# Mutations at an Antibody Interface with a Polyhydroxyalkanoic Acid System Protein

The target is the polyhydroxyalkanoic acid system protein from *Ferrimonas*, possibly one domain of it: MTSIHIQRNHQMGHQGIRDLSERVASELAHRYQIRWRWQGNELRFKRAGASGLLLPETELITVQMKLGLVLMPMAKVIEIEIESQLDALLARQQV

The starting design is an antibody Fv, numbered sequentially along each chain: VH: QVQLVQSGAEVKKPGASVKVSCKASGYDFDLDPLHWVRQAPGQRLEWMGWIIAYDGETRYSQKFQDRVTITRDTSTTTAYMELSSLRSEDTAVYYCALWEDDDDIEGPAIWGQGTMVTVSS VL: DIVMTQSPDSLAVSLGERATINCKSSQSLLLEPSGLNALAWYQQKPGQPPNLLIYWASIRLSGVPDRFSGSGSGTDFTLTISSLQAEDVAVYYCHQYNKEPYTFGGGTKVEIK

Co-folded model of the target and the binder:
Amino acid sequence: MTSIHIQRNHQMGHQGIRDLSERVASELAHRYQIRWRWQGNELRFKRAGASGLLLPETELITVQMKLGLVLMPMAKVIEIEIESQLDALLARQQV
Amino acid sequence: QVQLVQSGAEVKKPGASVKVSCKASGYDFDLDPLHWVRQAPGQRLEWMGWIIAYDGETRYSQKFQDRVTITRDTSTTTAYMELSSLRSEDTAVYYCALWEDDDDIEGPAIWGQGTMVTVSS
Amino acid sequence: DIVMTQSPDSLAVSLGERATINCKSSQSLLLEPSGLNALAWYQQKPGQPPNLLIYWASIRLSGVPDRFSGSGSGTDFTLTISSLQAEDVAVYYCHQYNKEPYTFGGGTKVEIK
Repeated sequence: MTSIHIQRNHQMGHQGIRDLSERVASELAHRYQIRWRWQGNELRFKRAGASGLLLPETELITVQMKLGLVLMPMAKVIEIEIESQLDALLARQQV
Repeated sequence: QVQLVQSGAEVKKPGASVKVSCKASGYDFDLDPLHWVRQAPGQRLEWMGWIIAYDGETRYSQKFQDRVTITRDTSTTTAYMELSSLRSEDTAVYYCALWEDDDDIEGPAIWGQGTMVTVSS
Repeated sequence: DIVMTQSPDSLAVSLGERATINCKSSQSLLLEPSGLNALAWYQQKPGQPPNLLIYWASIRLSGVPDRFSGSGSGTDFTLTISSLQAEDVAVYYCHQYNKEPYTFGGGTKVEIK
């Protein structure tokens, strides 16, 4: 129903951004009851009312989400939270 | 196309255990709950619990939590429900049921064919 | 536990006539802030698993005929079959997924008069 799309540049290389993707997913899983798994190069995640993926690429990371009817009213709050987590982890990896 | 195929009917004596299998085909185990629900003859459906087959996390109805164990085998895409200390009241059809992926449905939409378990002396 | 009470227990309706099935929950099924009610309707025929018809109280599952409609909010819900067909002979159950343990109504048997 409602879609969230977030992209960020990075210089961590492919393995580095895959590792960061797992850290993002783990933080969200711990806080928000999100489950996740790799499917090829996509980190898929899901919880009640939401699903999506993290796509790590050599210089880019993309987050895409679909929100179901329960979570649609919270779309902006959810987007801001994901951006905050991603930006924080990206900042910690840059030297 | 997702299908849930369950093991065949079983006849058990009181005090025994039964283990019903539910194999998912056309669908790898994922992050959605797989539910177990039973229905005694002529009675309402009764939710027993769920498993997240990918990581093995379970939730049980309080009514069954001391007698039910839900497990899975990811290599065969099969879930199992074991009910112990069987009584005649446990005679029922046992179903596994899965939320349909990507349809924004918050409850079971895909059901196995059911497994009749009869508990008699 | 949330108790689900259906009425009537059985219902005989002539072909082409309207069938109305009621379901009451012992607690509100409304979820805030979404405004959605965590209620589904299932159809079950002898020897078959339940088939989902309606979820979120009023949303028809894809492929379900438009003669089936759901309505209601809070604790009072209704399934309506606007023009009963022969293939609609079944037992109908309401089901709440607001709070564990998830619970079902006692069923309403719909028959041709």

Everything said here about structure or binding comes from computation; none of it has been measured.

## 1. Heavy-chain Asp104Ser

Does heavy-chain Asp104Ser, in the third CDR, confer improved recognition of the target on the starting design, our first reference?

Result: No; predicted recognition is essentially unaffected, and the reference stays as it is. Asp104 packs on target Gly68 and its side chain hydrogen-bonds to the backbone of target Leu69. Ser104 makes only slight contact with target Gly49 and Gly68. The hydrogen bond therefore seems to add little here.

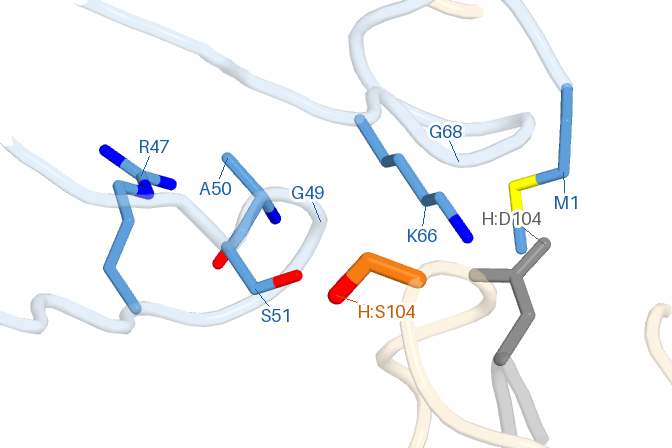
Heavy-chain Asp104Ser, with the old side chain gray, the new one orange and target residues, including Gly49 and Gly68, blue. Here and below, any dashes link polar atoms that lie close in one sampled model; the discussion ignores those that don't recur across predictions.

## 2. Light-chain Ser34Asn

Statement: light-chain Ser34Asn, in the first CDR, would impair recognition of the target. True?

Result: True, predicted recognition is impaired, and the reference is kept. Ser34 is a small residue packed on target Val70. With Asn34 the model no longer places the interface with confidence, so no new contact can be read. Asn is larger and carries a polar amide, which probably suits the space beside a hydrophobic valine less well.

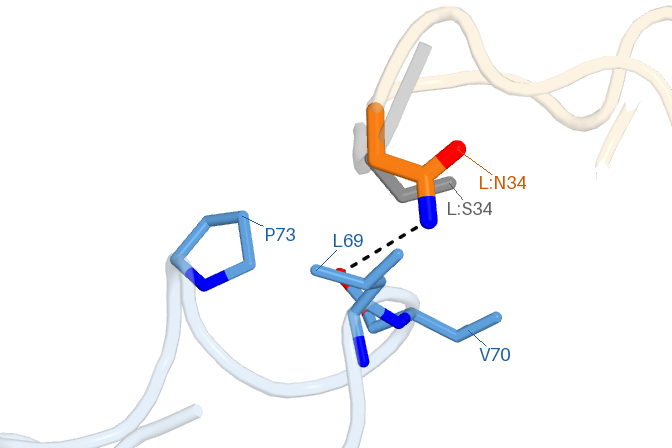
Light-chain Ser34Asn beside target Leu69, Val70 and Pro73.

## 3. Heavy-chain Tyr54Glu with light-chain Pro33Val

Tell me what heavy-chain Tyr54Glu, in the second CDR, and light-chain Pro33Val, in the first, do together to affinity for the target.

Result: They lower it, by prediction, and neither is carried forward. Tyr54 packs on target Arg37, while light-chain Pro33 only grazes target Pro73 and Met74. Neither replacement has a reliable modelled position. Glu54 could in principle attract an arginine, so charge alone does not account for the loss; the missing aromatic ring may matter. The pair does not show which mutation does the harm.

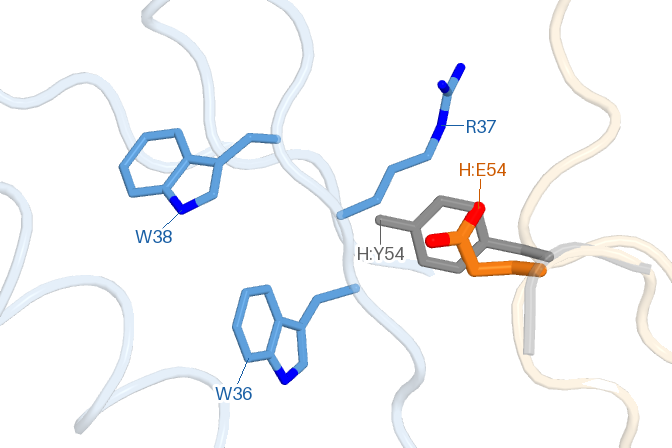
Heavy-chain Tyr54Glu, laid onto the earlier design's pose, near target Trp36, Arg37 and Trp38.

## 4. Light-chain Ser34Gly with Ile59Arg

Determine whether binding rises after light-chain Ser34Gly, in the first CDR, and light-chain Ile59Arg, in the second.

Result: No, predicted binding falls, and the reference stands. Ser34 packs on target Val70, and Ile59 lightly touches target Leu69. The candidate's interface is not confidently placed. Gly34 has no side chain to pack with, and Arg59 brings a positive charge towards a hydrophobic leucine. Either could contribute, but the two are not separated.

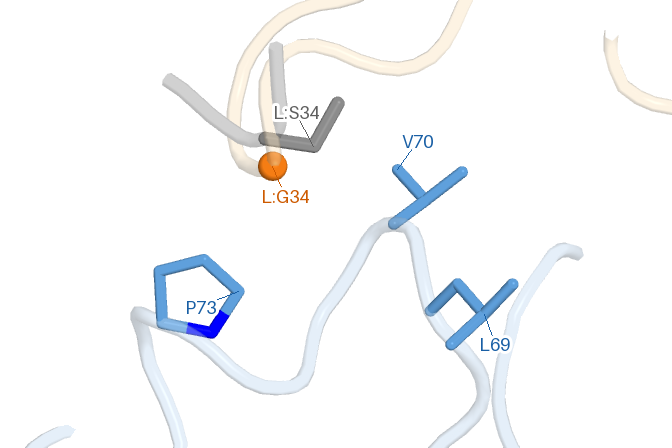
Light-chain Ser34Gly, laid onto the earlier design's pose, near target Leu69, Val70 and Pro73.

## 5. Heavy-chain Ile52Arg

Does heavy-chain Ile52Arg, in the second CDR, confer improved recognition of the target?

Result: No, predicted recognition worsens, and Ile52 remains in the reference. Ile52 packs on target Arg35, presumably against the hydrophobic part of that long side chain. Arg52 has no dependable pose. A second arginine here would set positive charge against positive charge, a likely reason for the decline.

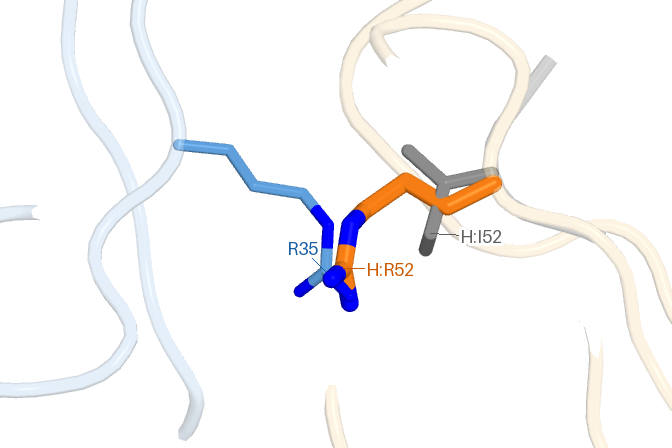
Heavy-chain Ile52Arg, laid onto the earlier design's pose, near target Arg35.

## 6. Heavy-chain Leu31Asp

Statement: heavy-chain Leu31Asp, in the first CDR, would impair recognition of the target. True?

Result: True, predicted recognition is impaired, and Leu31 stays. It packs on target Arg35, Phe45 and Lys46. The model gives Asp31 no trustworthy placement. An acid might seem welcome beside arginine and lysine, yet Asp is shorter and polar, so it probably cannot replace leucine's hydrophobic packing.

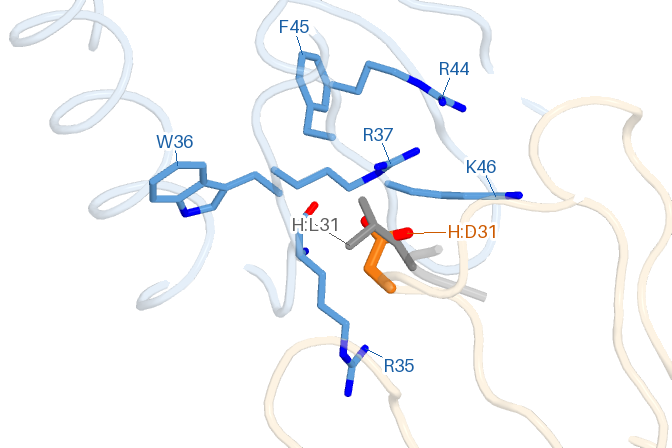
Heavy-chain Leu31Asp, laid onto the earlier design's pose, near target residues including Arg35, Phe45 and Lys46.

## 7. Heavy-chain Asp30His

Tell me what heavy-chain Asp30His, in the first CDR, does to affinity for the target.

Result: It lowers it, by prediction, and the reference is unchanged. Asp30 packs on target Arg37 and forms a salt bridge with it. His30 is left without a confident position. Histidine cannot supply the negative charge that pairs with arginine, which plausibly explains the loss.

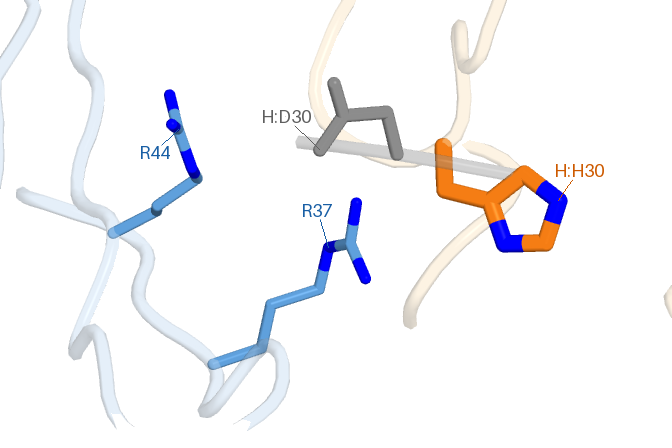
Heavy-chain Asp30His near target Arg37 and Arg44.

## 8. Heavy-chain Phe29Leu with light-chain Pro33Thr

Determine whether binding rises after heavy-chain Phe29Leu and light-chain Pro33Thr, each in the first CDR of its chain.

Result: No, predicted binding stays about flat, and neither mutation is adopted. Heavy-chain residue 29 has no steady target contact as Phe or as Leu. Light-chain Pro33 brushes target Pro73 and Met74, and Thr33 loses even that. With so little contact at stake, a small effect is unsurprising, though opposing effects could also cancel.

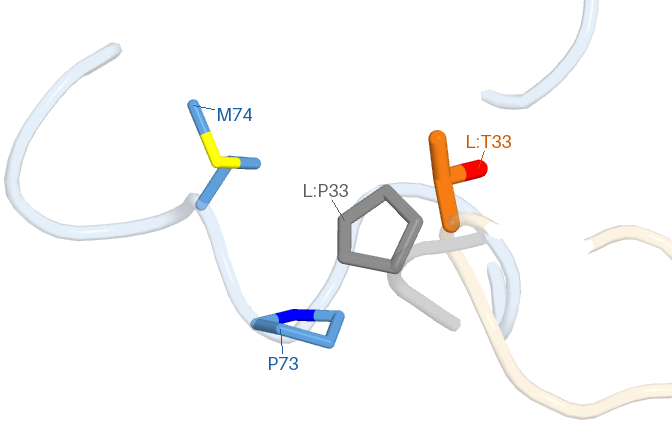
Light-chain Pro33Thr near target Pro73 and Met74.

## 9. Heavy-chain Glu57Asn with Glu106Ala

Does the pairing of heavy-chain Glu57Asn, in the second CDR, with heavy-chain Glu106Ala, in the third, confer improved recognition of the target?

Result: No, predicted recognition worsens, and both glutamates stay in the reference. Glu57 forms a salt bridge with target Arg35; Glu106 just touches target Ala48 and Gly49. Neither new residue is placed with confidence. Asn57 is uncharged and cannot keep the salt bridge, a likely contributor, but the effect of Ala106 is not isolated.

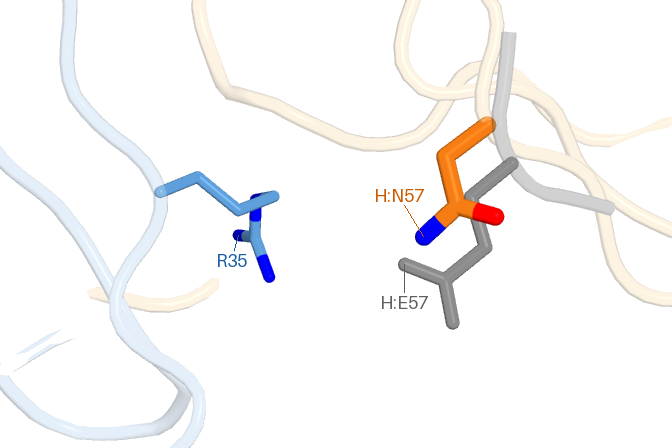
Heavy-chain Glu57Asn near target Arg35.

## 10. Light-chain Pro33Ile

Statement: light-chain Pro33Ile, in the first CDR, would impair recognition of the target. True?

Result: True, predicted recognition is impaired, and Pro33 is retained. Its contact with target Pro73 and Met74 is slight, and Ile33 has no reliable pose. The contacts do not explain the decline, especially as Thr33, alongside Phe29Leu, loses the same contact at no clear cost.

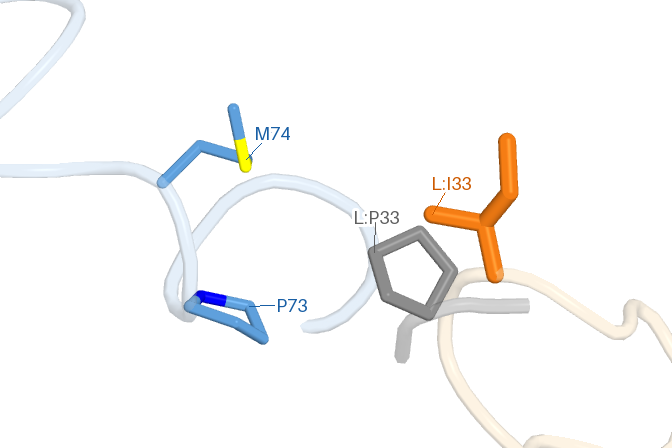
Light-chain Pro33Ile near target Pro73 and Met74.

## 11. Heavy-chain Leu31Ile with Asp101Lys

Tell me what heavy-chain Leu31Ile, in the first CDR, and heavy-chain Asp101Lys, in the third, do together to affinity for the target.

Result: They lower it, by prediction, and the reference is kept. Leu31 packs on target Arg35, Phe45 and Lys46, and Asp101 forms a salt bridge with target Lys46. The new interface cannot be read with confidence. Lys101 replaces attraction to Lys46 with likely repulsion. Ile31 remains hydrophobic, but its share of the result is unknown.

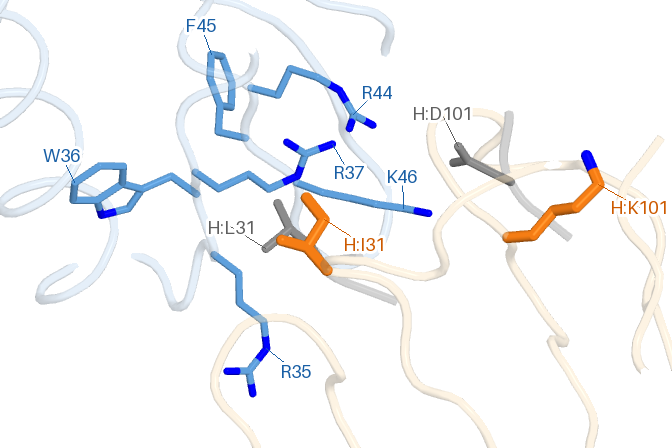
Heavy-chain Leu31Ile and Asp101Lys near target residues including Arg35, Phe45 and Lys46.

## 12. Heavy-chain Trp99Lys with Glu106Leu

Determine whether binding rises after heavy-chain Trp99Lys and Glu106Leu, both in the third CDR.

Result: Yes, predicted binding rises by a large margin, and both mutations enter the new reference. Residue 99 has no steady target contact before or after. At 106, Glu only touches target Ala48 and Gly49, whereas Leu packs on Ala48, a sensible match of hydrophobic surfaces. Nearby, heavy-chain Asp103 now packs on target Gly49 and Ala50 and hydrogen-bonds to target Ser51. The credit belongs to the pair, since neither mutation is tested alone.

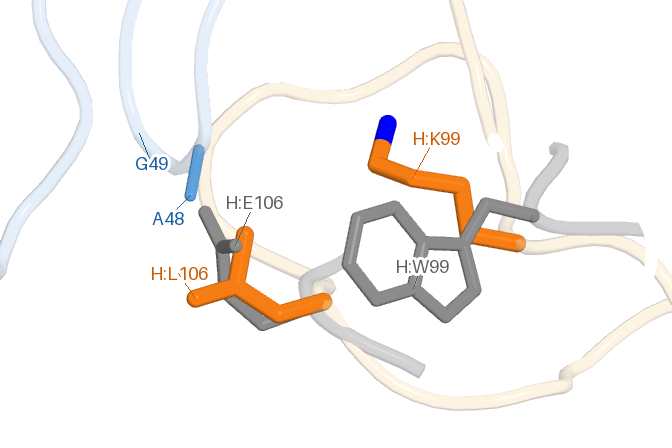
Heavy-chain Glu106Leu and Trp99Lys near target Ala48 and Gly49.

## 13. Heavy-chain Leu106His

Does heavy-chain Leu106His, in the third CDR, confer improved recognition of the target on the new reference?

Result: No, predicted recognition worsens greatly, and Leu106 stays. Both Leu106 and His106 pack on target Ala48. The candidate gains a salt bridge from heavy-chain Asp55 to target Arg35 but loses the packing of light-chain Pro33 on target Met74. Histidine is more polar than leucine and may suit alanine less, though the contacts do not explain so large a drop.

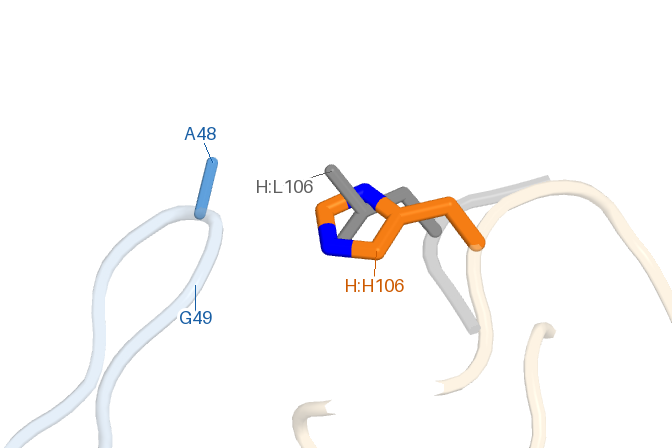
Heavy-chain Leu106His near target Ala48 and Gly49.

## 14. Light-chain Leu61Tyr

Statement: light-chain Leu61Tyr, in the second CDR, would impair recognition of the target. True?

Result: Not true; predicted recognition improves, and Tyr61 joins the reference. Neither Leu61 nor Tyr61 makes a steady contact with the target, so the contacts offer no explanation. Any benefit would have to be indirect, and its route is unknown.

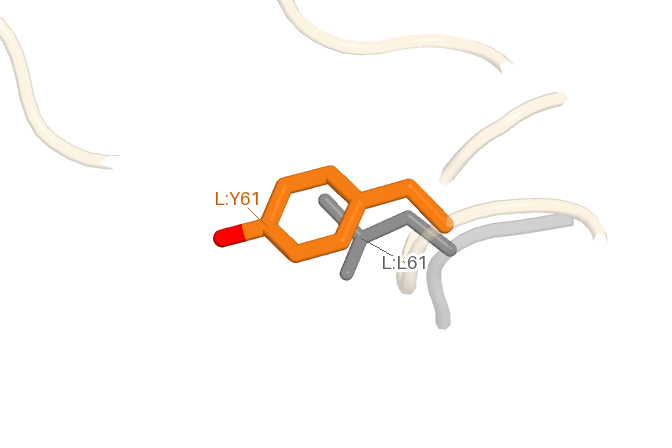
Light-chain Leu61Tyr, with no target residue close enough to be drawn.

## 15. Heavy-chain Leu31Phe with Asp101Glu

Tell me what heavy-chain Leu31Phe, in the first CDR, and heavy-chain Asp101Glu, in the third, do together to affinity for the target.

Result: They lower it, by prediction, and the reference is unchanged. Leu31 now packs on target Arg35, Trp36, Arg37 and Lys46; Phe31 keeps these and adds Phe45. Asp101, however, has a salt bridge with target Lys46 that Glu101 reduces to a light touch, while heavy-chain Lys99 comes near Lys46 with the same charge. Those changes may outweigh a new hydrogen bond from heavy-chain Tyr54 to the backbone of target Trp36 and new packing of heavy-chain Asp55 on Arg35. The two mutations remain unseparated.

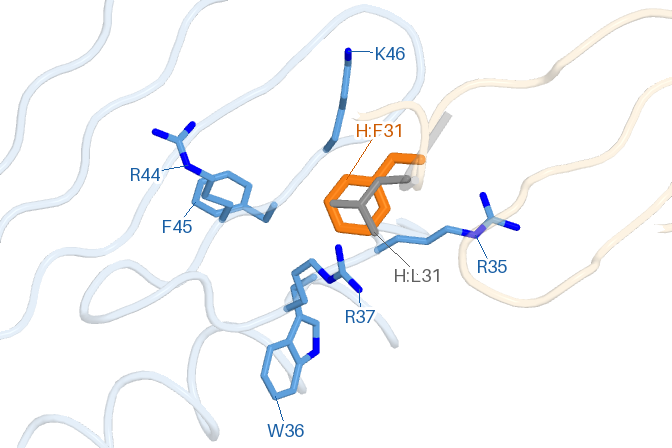
Heavy-chain Leu31Phe near target residues including Arg35, Trp36, Arg37, Phe45 and Lys46.

## 16. Heavy-chain Asp101Glu with Leu106Glu

Determine whether binding rises after heavy-chain Asp101Glu and Leu106Glu, both in the third CDR.

Result: No, predicted binding falls sharply, and neither mutation is kept. Glu101 again swaps the salt bridge with target Lys46 for a light touch, and heavy-chain Lys99 again sits near that like-charged lysine. Leu106 packs on target Ala48, but Glu106 only skims target Gly49. Losing both a charge pair and a hydrophobic contact plausibly explains the fall, without showing how much each contributes.

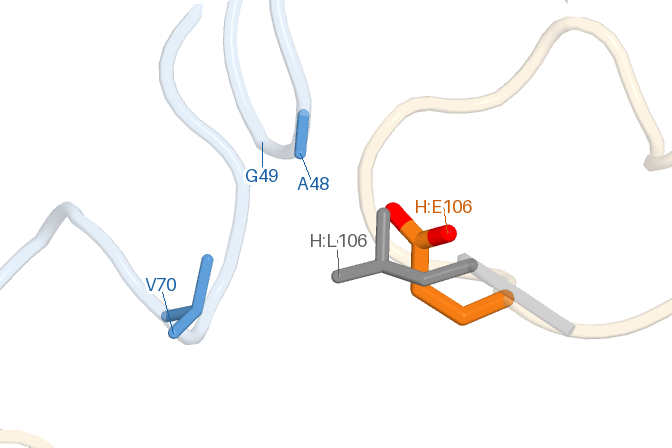
Heavy-chain Leu106Glu near target Ala48, Gly49 and Val70.

## 17. Heavy-chain Asp28Asn

Does heavy-chain Asp28Asn, in the first CDR, confer improved recognition of the target?

Result: No; predicted recognition is essentially unaffected, and Asp28 stays. Asp28 forms a salt bridge with target Arg37, whereas the uncharged Asn28 has no steady contact. Heavy-chain Asp30 also pairs with Arg37 in the reference, which may make the charge at 28 dispensable.

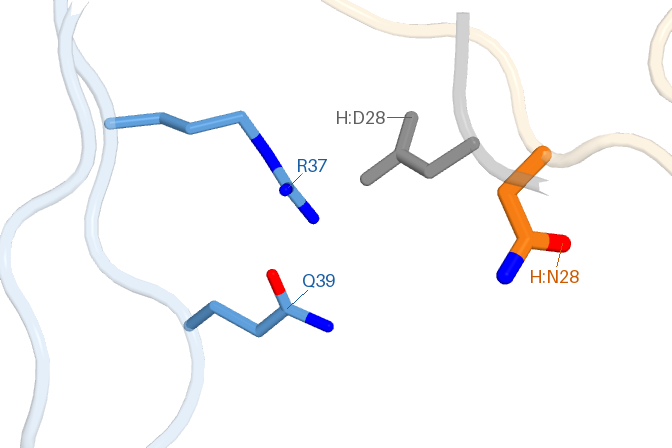
Heavy-chain Asp28Asn near target Arg37 and Gln39.

## The best design and what this target wants

The overall best is the starting design plus heavy-chain Trp99Lys and Glu106Leu and light-chain Leu61Tyr. It is predicted to be far better than the start, with a modelled interface of moderate confidence: VH: QVQLVQSGAEVKKPGASVKVSCKASGYDFDLDPLHWVRQAPGQRLEWMGWIIAYDGETRYSQKFQDRVTITRDTSTTTAYMELSSLRSEDTAVYYCALKEDDDDILGPAIWGQGTMVTVSS VL: DIVMTQSPDSLAVSLGERATINCKSSQSLLLEPSGLNALAWYQQKPGQPPNLLIYWASIRYSGVPDRFSGSGSGTDFTLTISSLQAEDVAVYYCHQYNKEPYTFGGGTKVEIK

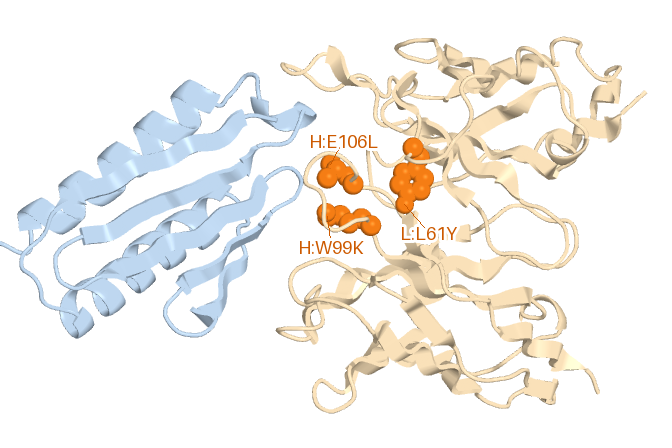
The whole final complex, target pale blue and binder pale orange, with side chains that differ from the start as orange spheres.

The predictions favor a binder that answers the target's basic strand residues with acids. Heavy-chain Asp30 faces target Arg37, Glu57 faces Arg35, and Asp32 and Asp101 face Lys46. Replacing Asp30 alone is costly; the cases for Glu57 and Asp101 are suggestive, because their mutations always come with others, and Asp32 is untested. Length may matter too, as Glu101 loses the salt bridge in both its candidates. Not every polar contact is essential: Asp28Asn and, in the starting design, Asp104Ser change little.

Between these charges, the predictions favor hydrophobic side chains. Heavy-chain Leu31 and Ile52 should stay hydrophobic, since Asp at 31 and Arg at 52 both do harm. Tyr54 is best left alone, though its only test is a paired one. Heavy-chain 106 is best as leucine, next to target Ala48: His is far worse there, and so is Glu when paired with Asp101Glu.

On the light chain, a small Ser34 suits target Val70, and Pro33 is safer than isoleucine. Leu36 and Trp56 also pack against this hydrophobic patch but are untested. Tyr61 is worth keeping, even though its benefit is unexplained. Above all, avoid placing positive charge against the target's arginines and lysines, or polar groups where leucine or isoleucine already packs well.